# Fitting a nanobody to a helical surface of mixed chemistry

A helical surface that mixes hydrophobic and charged side chains poses two problems: a binder must cover the nonpolar groups, and it must replace the water it strips from the polar ones. Here the surface belonged to a mitochondrial import inner membrane translocase subunit. All structures and outcomes were computed rather than measured, with each variant judged from its predicted interface.

Target sequence: MDLDKETIERISKLSPEERNQVEERVRNEMLRQVFQELVQNISEKCFLKCITKPGSSLTSSEQTCLAKCMDRYLDAMGIVSKTLIERSSRNSS

Starting nanobody: EVQLQASGGGLVQAGGSLRLSCAASGRTLLLVGMAWFRQAPGKEREFVTAINTLIGLTSYTDSVKGRFTISRDNAKNTVYLEMNSLKPEDTAVYYCATGAGMGSEGLRRLDSYDYWGQGTQVTVSS

The two are predicted to dock like this:
Amino acid sequence: MDLDKETIERISKLSPEERNQVEERVRNEMLRQVFQELVQNISEKCFLKCITKPGSSLTSSEQTCLAKCMDRYLDAMGIVSKTLIERSSRNSS
Amino acid sequence: EVQLQASGGGLVQAGGSLRLSCAASGRTLLLVGMAWFRQAPGKEREFVTAINTLIGLTSYTDSVKGRFTISRDNAKNTVYLEMNSLKPEDTAVYYCATGAGMGSEGLRRLDSYDYWGQGTQVTVSS
């Protein structure tokens, strides 16, 4: 994400409270974009694992496989995130 | 520092409705899970519902499915619990919490949540 001159000037005119709100929104949007890409990548991997015979619609078994596969990746990401938070807290104290 | 403020509790008759709010402040970059737990007098704190605030994945305990709805407002860093068709057994202190849980299992686990609000009392009279 590149910031242009107009955007930089508007940020410099904000109060500290307004600047914090803008920074939080930008941070959240960047996190949302990164997370969407991760979900897309997980969906592709789960599709390859669970859908071996293309058909006109997903079977109940295929739907269950996809849901479980994607949920497993999300839980793994949660474990990694918790580990990173714990390392950050330990190092900053 | 992460701080959570729960509000919206109160006294209501059975069959009634309440809406709880949980506003978070501080940094929440990796703390994408937000949940409601409840604790009735003399009982252990139990999971009620949670949401992955980035993708909207939700989880509910069986006893509240179809009656409670969790939702989010990411612009306000706030989650809501809409409670309908309330029963006397829903009486408890309701706590909101946040942590790094992201999938169905992580969202339900008590130990996924490192930051907790003070709680808000919900009382359902028969």
């Amino acid at each position: 994400m590149d910031l242009d001159k107009e955007t930089i000037e508007r940020i410099s005119k904000l109060s500290p409270e307004e600047r914090n709100q803008v920074e939080e929104r930008v941070r959240n949007e960047m996190l949302r974009q990164v997370f969407q890409e991760l979900v897309q990548n997980i969906s592709e991997k789960c599709f390859l694992k669970c859908i071996t015979k293309p058909g006109s619609s997903l079977t109940s078994s295929e739907q269950t496989c996809l849901a479980k596969c994607m949920d497993r990746y999300l839980d793994a990401m949660g474990i990694v995130s918790k580990t990173l938070i714990e390392r950050s807290s330990r190092n900053s104290s | 520092e992460v701080q959570l403020q729960a509000s919206g509790g109160g006294l209501v008759q059975a069959g009634g409705s309440l809406r709880l709010s949980c506003a978070a402040s501080g940094r929440t970059l990796l703390l994408v899970g937000m949940a409601w737990f409840r604790q009735a007098p003399g009982k252990e704190r139990e999971f009620v519902t949670a949401i992955n605030t980035l993708i909207g994945l939700t989880s509910y305990t069986d006893s509240v499915k179809g009656r409670f709805t969790i939702s989010r407002d990411n612009a306000k860093n706030t989650v809501y619990l809409e409670m309908n068709s309330l029963k006397p057994e829903d009486t408890a202190v309701y706590y909101c919490a946040t942590g790094a849980g992201m999938g169905s299992e992580g969202l339900r686990r008590l130990d996924s949540y490192d930051y907790w609000g003070q709680g808000t009392q919900v009382t359902v009279s028969s």

Numbering is sequential along each chain and follows no antibody scheme. Each trial mutated the incumbent, the best design so far, and was compared with it. Mutations came in threes, so their individual effects could only be inferred.

## Trial 1: L30H, I55M, G106K

Binder Leu30 lay against target Ile85, and binder Ile55 against target Phe35 and Leu74. The backbone of Gly106, in CDR3, hydrogen-bonded to target Asp75. Predicted affinity decreased sharply. The complex could not be modelled reliably, though lysine may have crowded the loop despite its complementary charge.

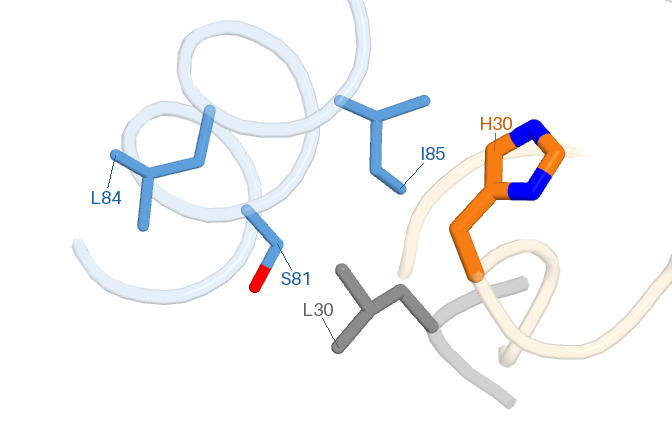
L30H near target Ser81, Leu84 and Ile85, with the old side chain gray, the new one orange and target residues blue. Each close-up shows one of several predicted models, with close polar atoms joined by dashes; the text follows the consensus of the predictions, so the two can differ.

## Trial 2: S104P, E105R, G106S

Binder Ser104 hydrogen-bonded to target Asp71. The next two residues bonded through their backbones to target Asp75, which brought binder Glu105 near a like charge. The variant was predicted to bind far more weakly, and its placement was uncertain. Proline lacks both a hydroxyl and a backbone NH, a loss that may have outweighed any relief of repulsion.

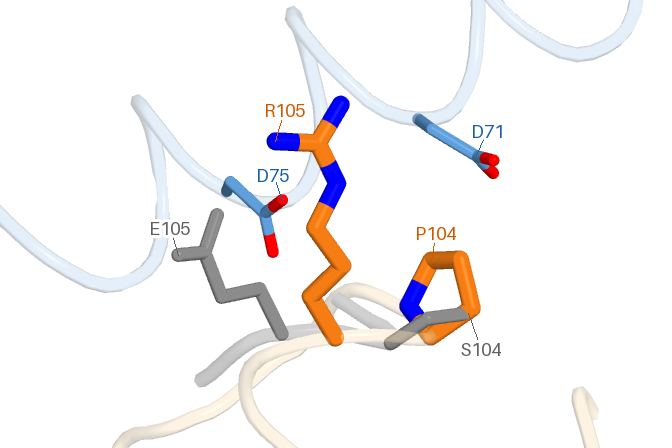
S104P and E105R beside target Asp71 and Asp75.

## Trial 3: G26S, L30G, L54M

In CDR1, Gly26 had no steady partner and Leu30 touched target Ile85. In CDR2, Leu54 rested on target Leu31 and Phe35. The predicted effect was positive, and all three mutations were carried forward.

Binder Met54 kept both partners and added target Arg32. Binder Ser26 grazed target Glu24, binder Gly30 only brushed target Ser81 and Ile85, and binder Ala100 lost target Ser81. Flexible methionine may have fitted better, but these mixed changes did not clearly explain the gain.

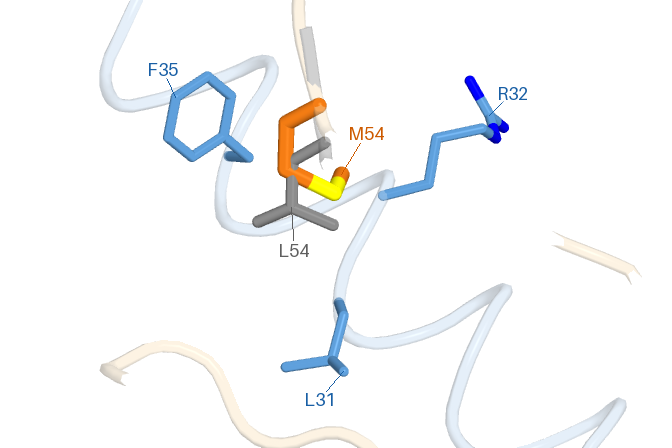
L54M with target Leu31, Arg32 and Phe35.

## Trial 4: R27Y, G30E, G103K

Binder Arg27 skimmed target Glu24, Arg27, Asn28 and Leu31, and binder Gly30 brushed target Ser81 and Ile85. The backbone of binder Gly103 bonded to target Asp75. This was a much poorer predicted binder, with no dependable pose. Position 103 may have needed glycine's small size or backbone freedom.

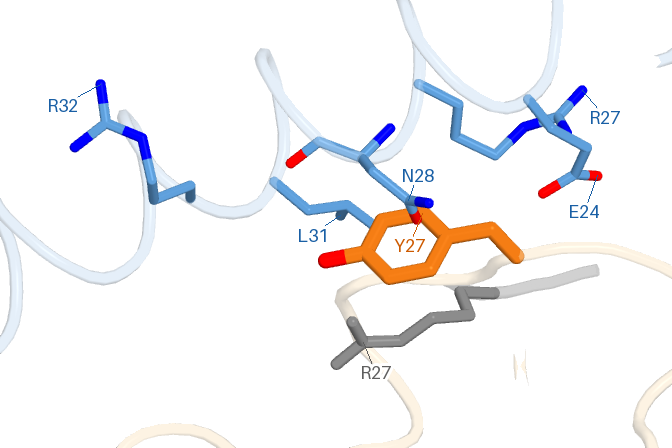
R27Y, laid onto the earlier design's pose, near target Glu24, Arg27, Asn28 and Leu31.

## Trial 5: S104T, G106N, D111S

These CDR3 residues hydrogen-bonded to target Asp71, Asp75 and Lys82, respectively. Replacing them was predicted to be strongly deleterious, and the new contacts were unresolved. Threonine retains a hydroxyl, so that group alone was apparently not enough in this combination.

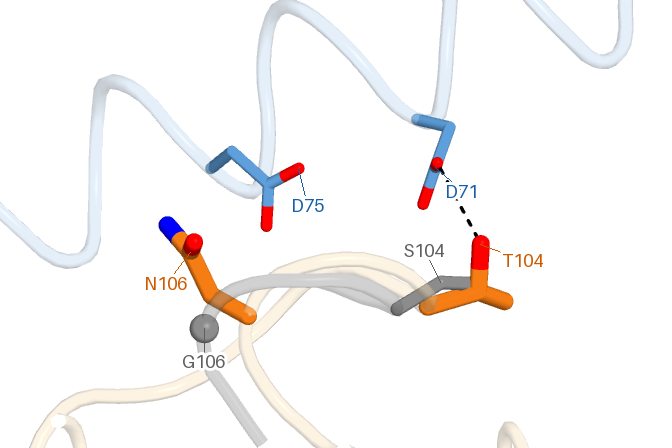
S104T and G106N beside target Asp71 and Asp75.

## Trial 6: T28Q, M54F, D114N

Binder Thr28 grazed target Leu31, binder Met54 covered target Leu31, Arg32 and Phe35, and binder Asp114 formed a salt bridge with target Lys82. The set was predicted to be neutral and was not kept.

Gln28 behaved like threonine, Phe54 lost target Arg32, and Asn114 traded the bridge for contact with target Ile85. Binder Asp111 now paired with target Lys82, while binder Gly30 and Ala100 engaged target Ser81. Gains and losses probably cancelled.

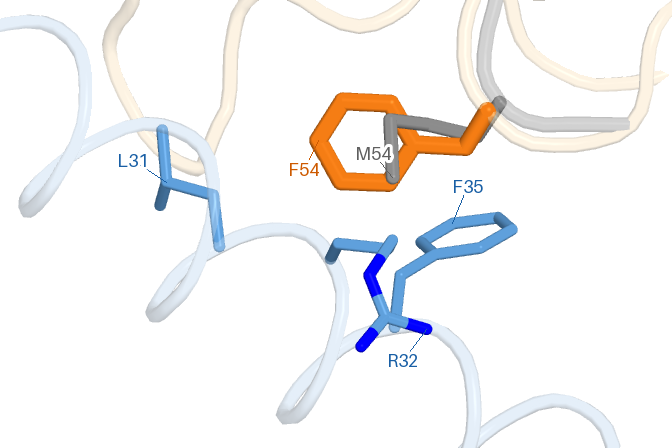
M54F with target Leu31, Arg32 and Phe35.

## Trial 7: M54L, A100V, M102Y

Binder Met54 covered target Leu31, Arg32 and Phe35. In CDR3, Ala100 touched target Lys82, and Met102 sat among target Phe35, Leu74, Met77 and Gly78. Predicted affinity decreased.

Leu54 retained only target Phe35, while Val100 added target Gly78 and Ser81. Tyr102 hydrogen-bonded to target Ser81 but lost target Phe35. The new bond, which carries a desolvation cost, may not have repaid the lost hydrophobic packing.

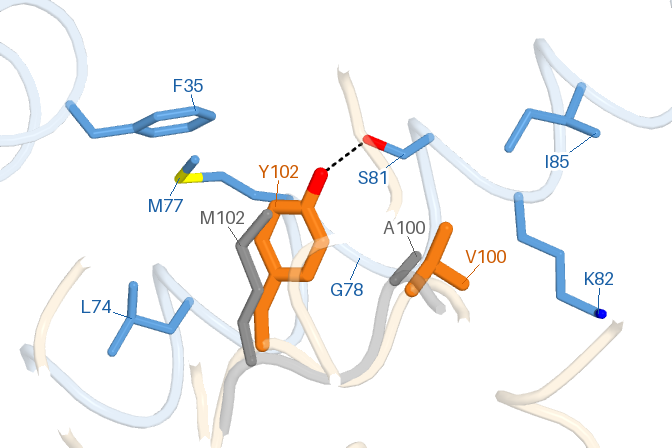
M102Y and A100V among target Phe35, Leu74, Met77, Gly78, Ser81 and Lys82.

## Trial 8: L29I, I55L, S104E

Binder Leu29 lay on target Leu31 and Val34, binder Ile55 touched target Phe35, and binder Ser104 bonded to target Asp71. The predicted effect was strongly negative. No trustworthy pose emerged, but a carboxylate at 104 would plausibly repel target Asp71.

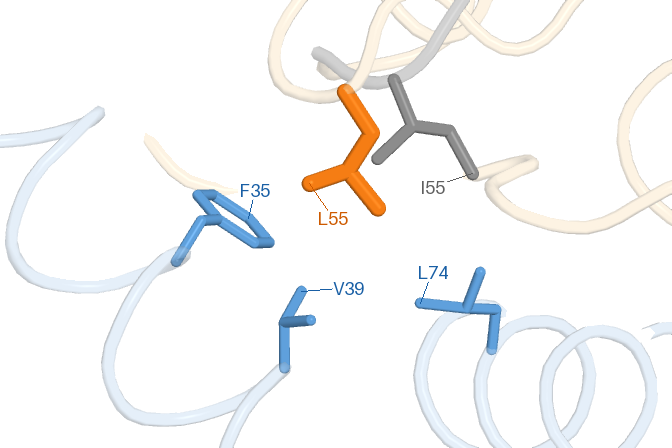
I55L near target Phe35, Val39 and Leu74.

## Trial 9: R27W, L31M, E105Y

Binder Arg27 skimmed the helix around target Asn28, binder Leu31 had no steady partner, and binder Glu105 bonded through its backbone to target Asp75. The variant was predicted to bind more weakly.

Trp27 settled on target Asn28 and Leu31, Met31 stayed unengaged, and binder Ile55 gained target Val39. Tyr105 merely grazed target Asp71 and Asp75, so the lost backbone bond may have outweighed the added packing.

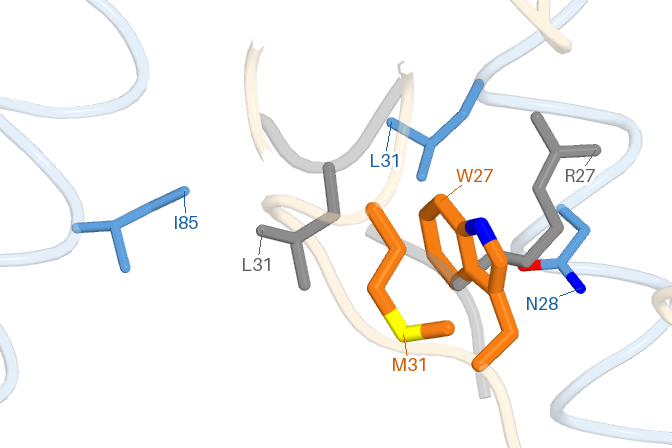
R27W and L31M with target Asn28, Leu31 and Ile85.

## Trial 10: G30W, V32P, G101A

Binder Gly30 brushed target Ser81 and Ile85, binder Val32 rested on target Phe35, and binder Gly101 had no lasting contact. The variant was predicted to bind much more tightly and became the incumbent.

The pose shifted. Trp30 spread across target Asn28, Leu31, Arg32 and Phe35, with a backbone hydrogen bond to that asparagine. Pro32 kept target Phe35, and Ala101 remained unengaged. Binder Ser26 gained a hydrogen bond to target Glu24 and backbone bonds to target Arg27 and Asn28, while binder Met54 lost target Arg32.

The broad indole probably buried more nonpolar surface, and adding proline while removing glycines may have stiffened the loops. No mutation could be credited alone.

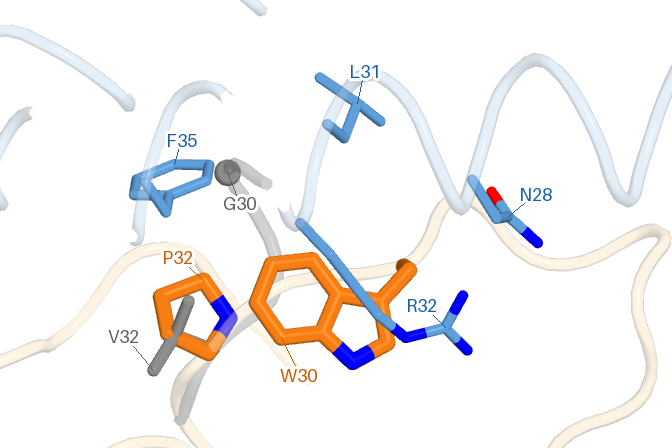
G30W and V32P against target Asn28, Leu31, Arg32 and Phe35, with the old binder laid onto the new pose.

## Trial 11: A100S, S104V, G106T

Binder Ala100 touched target Ser81 and Lys82, while binder Ser104 and Gly106 bonded to target Asp71 and Asp75, respectively. Predicted affinity decreased steeply, leaving the pose in doubt. Valine has no hydroxyl, and two β-branched residues may have strained the loop.

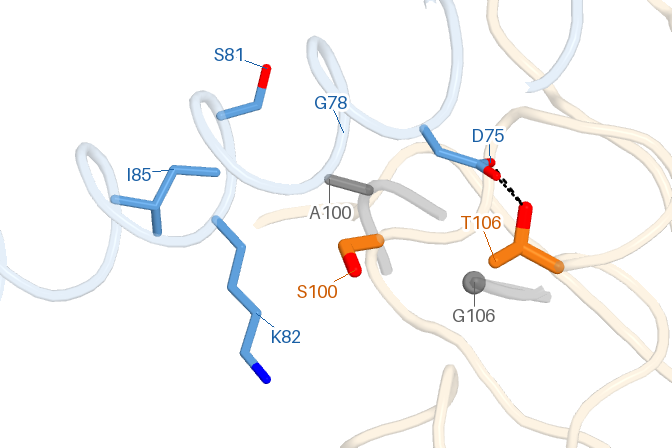
A100S and G106T near target Asp75, Ser81 and Lys82.

## Trial 12: N52L, I55V, E105D

Binder Asn52 and Ile55 grazed target Leu74, the latter also reaching target Val39. Binder Glu105 made its backbone bond to target Asp75. The result was a far poorer predicted binder that could not be placed reliably. The shorter aspartate may have held its negative charge nearer that bond, though the CDR2 changes could also have mattered.

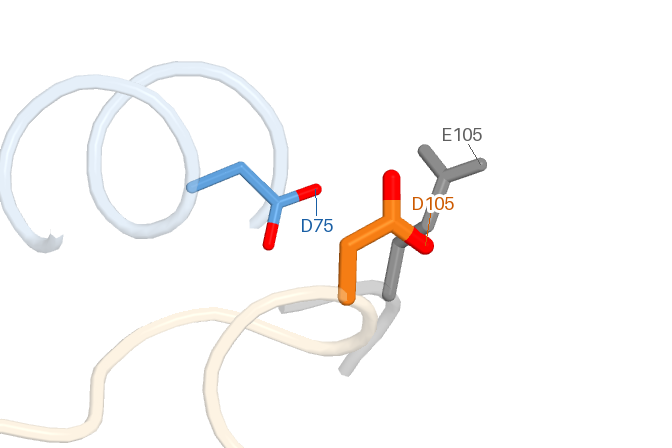
E105D beside target Asp75.

## Trial 13: P32K, G103N, S112E

Binder Pro32 lay on target Phe35, binder Gly103 bonded to target Asp75, and binder Ser112 brushed target Lys82. The mutations were predicted to be highly deleterious, with no credible pose. Placing charge against a phenyl ring and losing the glycine were both plausible causes.

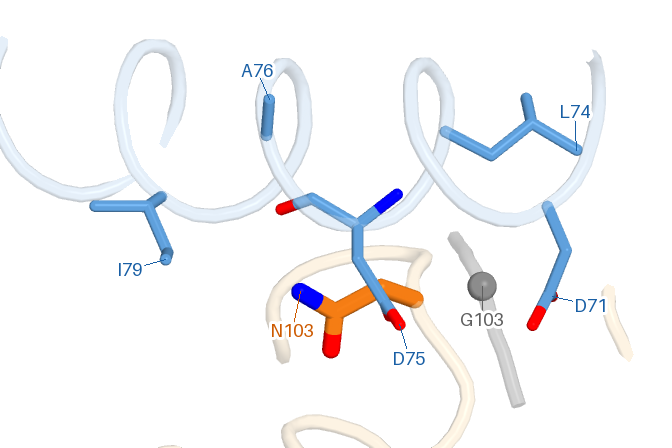
G103N, laid onto the earlier design's pose, near target Asp71, Leu74 and Asp75.

## Trial 14: M54F, S104Y, D111A

Binder Met54 now covered target Phe35, Gln36 and Val39, while binder Ser104 and Asp111 bonded to target Asp71 and Lys82, respectively. The predicted effect was large and negative, and the contacts were uncertain. Phe54 had appeared in a neutral set before the pose shifted, so suspicion fell more on CDR3, particularly bulky Tyr104.

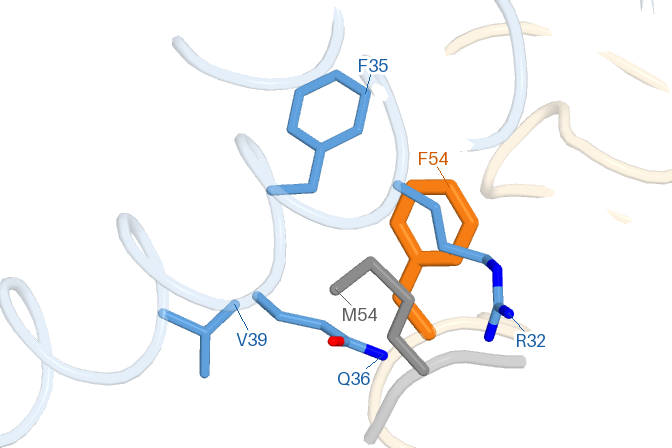
M54F with target Arg32, Phe35, Gln36 and Val39.

## Trial 15: S26H, R27S, D111Q

Binder Ser26 bonded to target Glu24, Arg27 and Asn28, and binder Arg27 leaned on that glutamate. Binder Asp111 made a backbone bond to target Lys82. The variant was predicted to bind much more weakly.

Gln111 kept its bond, but His26 and Ser27 made only glancing contacts. Binder Leu31 lost target Phe35, and framework Asn77 lost its bond to target Arg32. A loosened CDR1 was the likely cause.

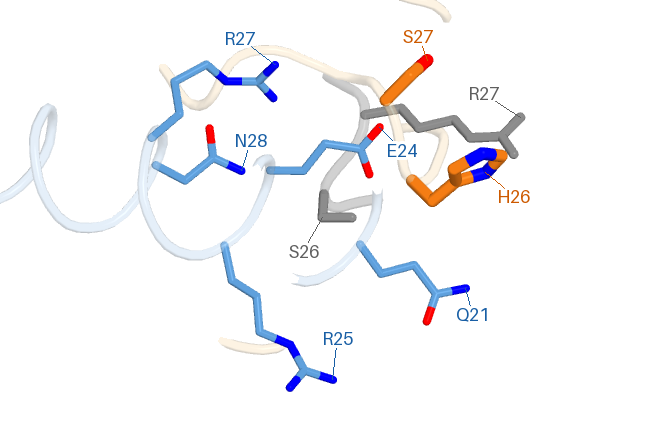
S26H and R27S near target Glu24, Arg27 and Asn28.

## Trial 16: I55A, G103R, D111E

Binder Ile55 skimmed target Val39 and Leu74, while binder Gly103 and Asp111 made backbone bonds to target Asp75 and Lys82, respectively. Predicted affinity decreased greatly, and no clear pose remained. As with lysine, arginine's bulk at 103 may have cost more than its charge offered.

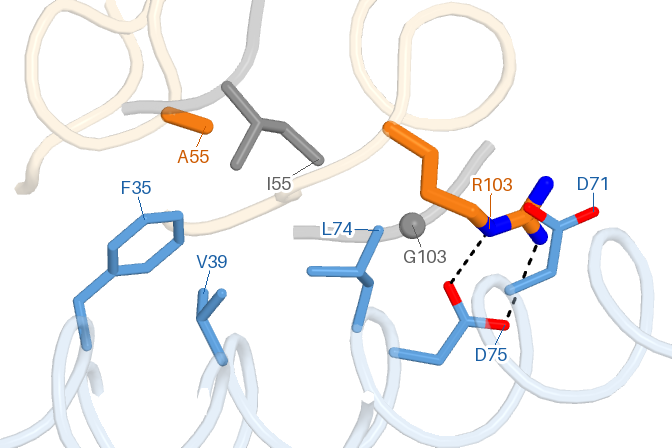
G103R and I55A near target Val39, Leu74 and Asp75.

## Trial 17: N52L, G103R, D114G

Binder Asn52 grazed target Leu74, and binder Gly103 bonded to target Asp75. Binder Asp114 paired with target Lys82, close to the like charge of target Glu86. This was a much poorer predicted binder, of uncertain orientation. Removing the salt bridge may have compounded the loss of Gly103.

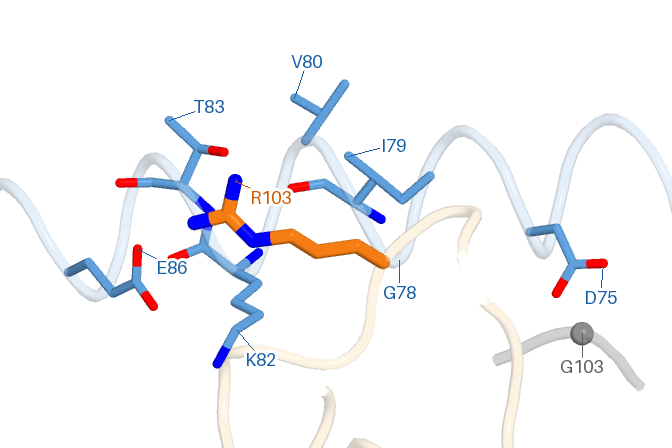
G103R, laid onto the earlier design's pose, near target Asp75, Gly78 and Lys82.

## Trial 18: W30F, M102F, E105R

Binder Trp30 covered target Asn28, Leu31, Arg32 and Phe35, binder Met102 sat among target Phe35, Leu74, Met77 and Gly78, and binder Glu105 bonded to target Asp75. The set was predicted to be strongly deleterious.

Phe30 kept only target Arg32, Phe102 lost target Gly78, and Arg105 lost the backbone bond. Binder Ser26 also lost its hydrogen bonds, although binder Ile55 gained packing. CDR1 and CDR3 had apparently loosened together.

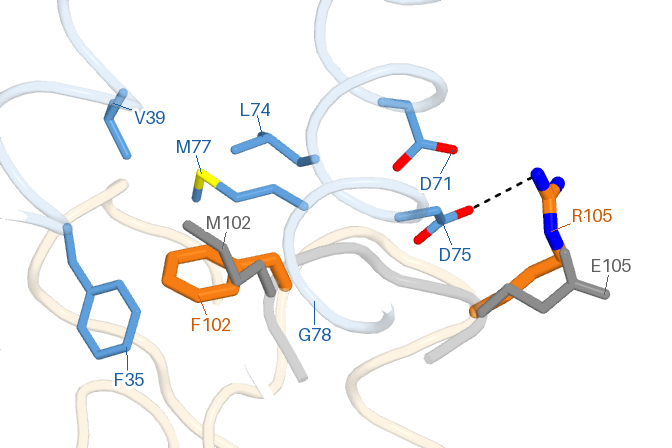
M102F and E105R among target Phe35, Leu74, Asp75, Met77 and Gly78.

## Trial 19: S26G, W30F, A100V

Binder Ser26 and Trp30 held the helix from target Glu24 to Phe35, and binder Ala100 touched target Ser81 and Lys82. The predicted effect was negative.

Phe30 kept tryptophan's contacts this time, but Gly26 disengaged and Val100 moved to target Gly78. Binder Thr28 and Ile55 gained contacts, while binder Leu31, Met54 and Asn77 lost some. Losing serine's bonds may have mattered more than shrinking the ring.

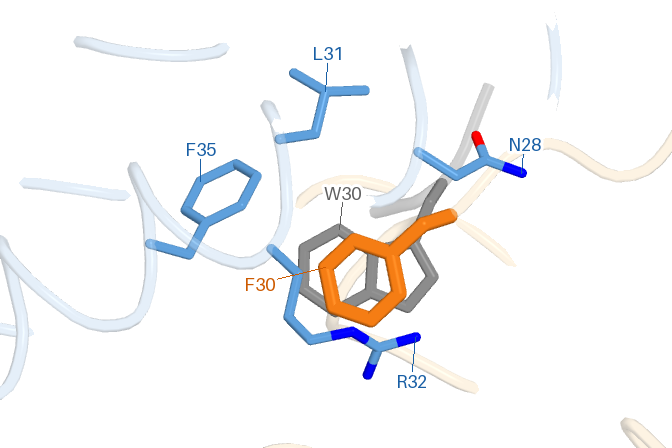
W30F against target Asn28, Leu31, Arg32 and Phe35.

## What this target wants from a binder

The best design came from trial 10 and carried G26S, L30W, V32P, L54M and G101A relative to the start. It was a far better predicted binder than the starting nanobody, with an interface modelled at moderate confidence.

Final nanobody: EVQLQASGGGLVQAGGSLRLSCAASSRTLWLPGMAWFRQAPGKEREFVTAINTMIGLTSYTDSVKGRFTISRDNAKNTVYLEMNSLKPEDTAVYYCATGAAMGSEGLRRLDSYDYWGQGTQVTVSS

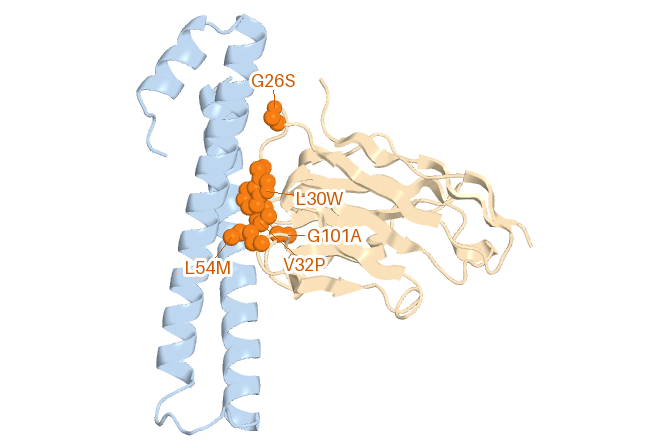
The final complex, with the target pale blue, the binder pale orange and side chains that differ from the start as orange spheres.

The predictions favored nonpolar cover around target Phe35: a large aromatic at binder position 30, leucine and proline at 31 and 32, and flexible methionines at 54 and 102. Polar contacts flanked this patch, with the small hydroxyl of binder Ser26 at target Glu24 and the acid of binder Asp114 at target Lys82.

They also favored keeping CDR3 Gly103, Ser104, Glu105 and Gly106, which met target Asp71 and Asp75 largely through backbone hydrogen bonds. Every variant that altered this stretch was a poorer predicted binder, although each carried other mutations too. The predictions argued against adding bulk, branching or proline there, even when the added bulk brought a positive charge toward the target's acids.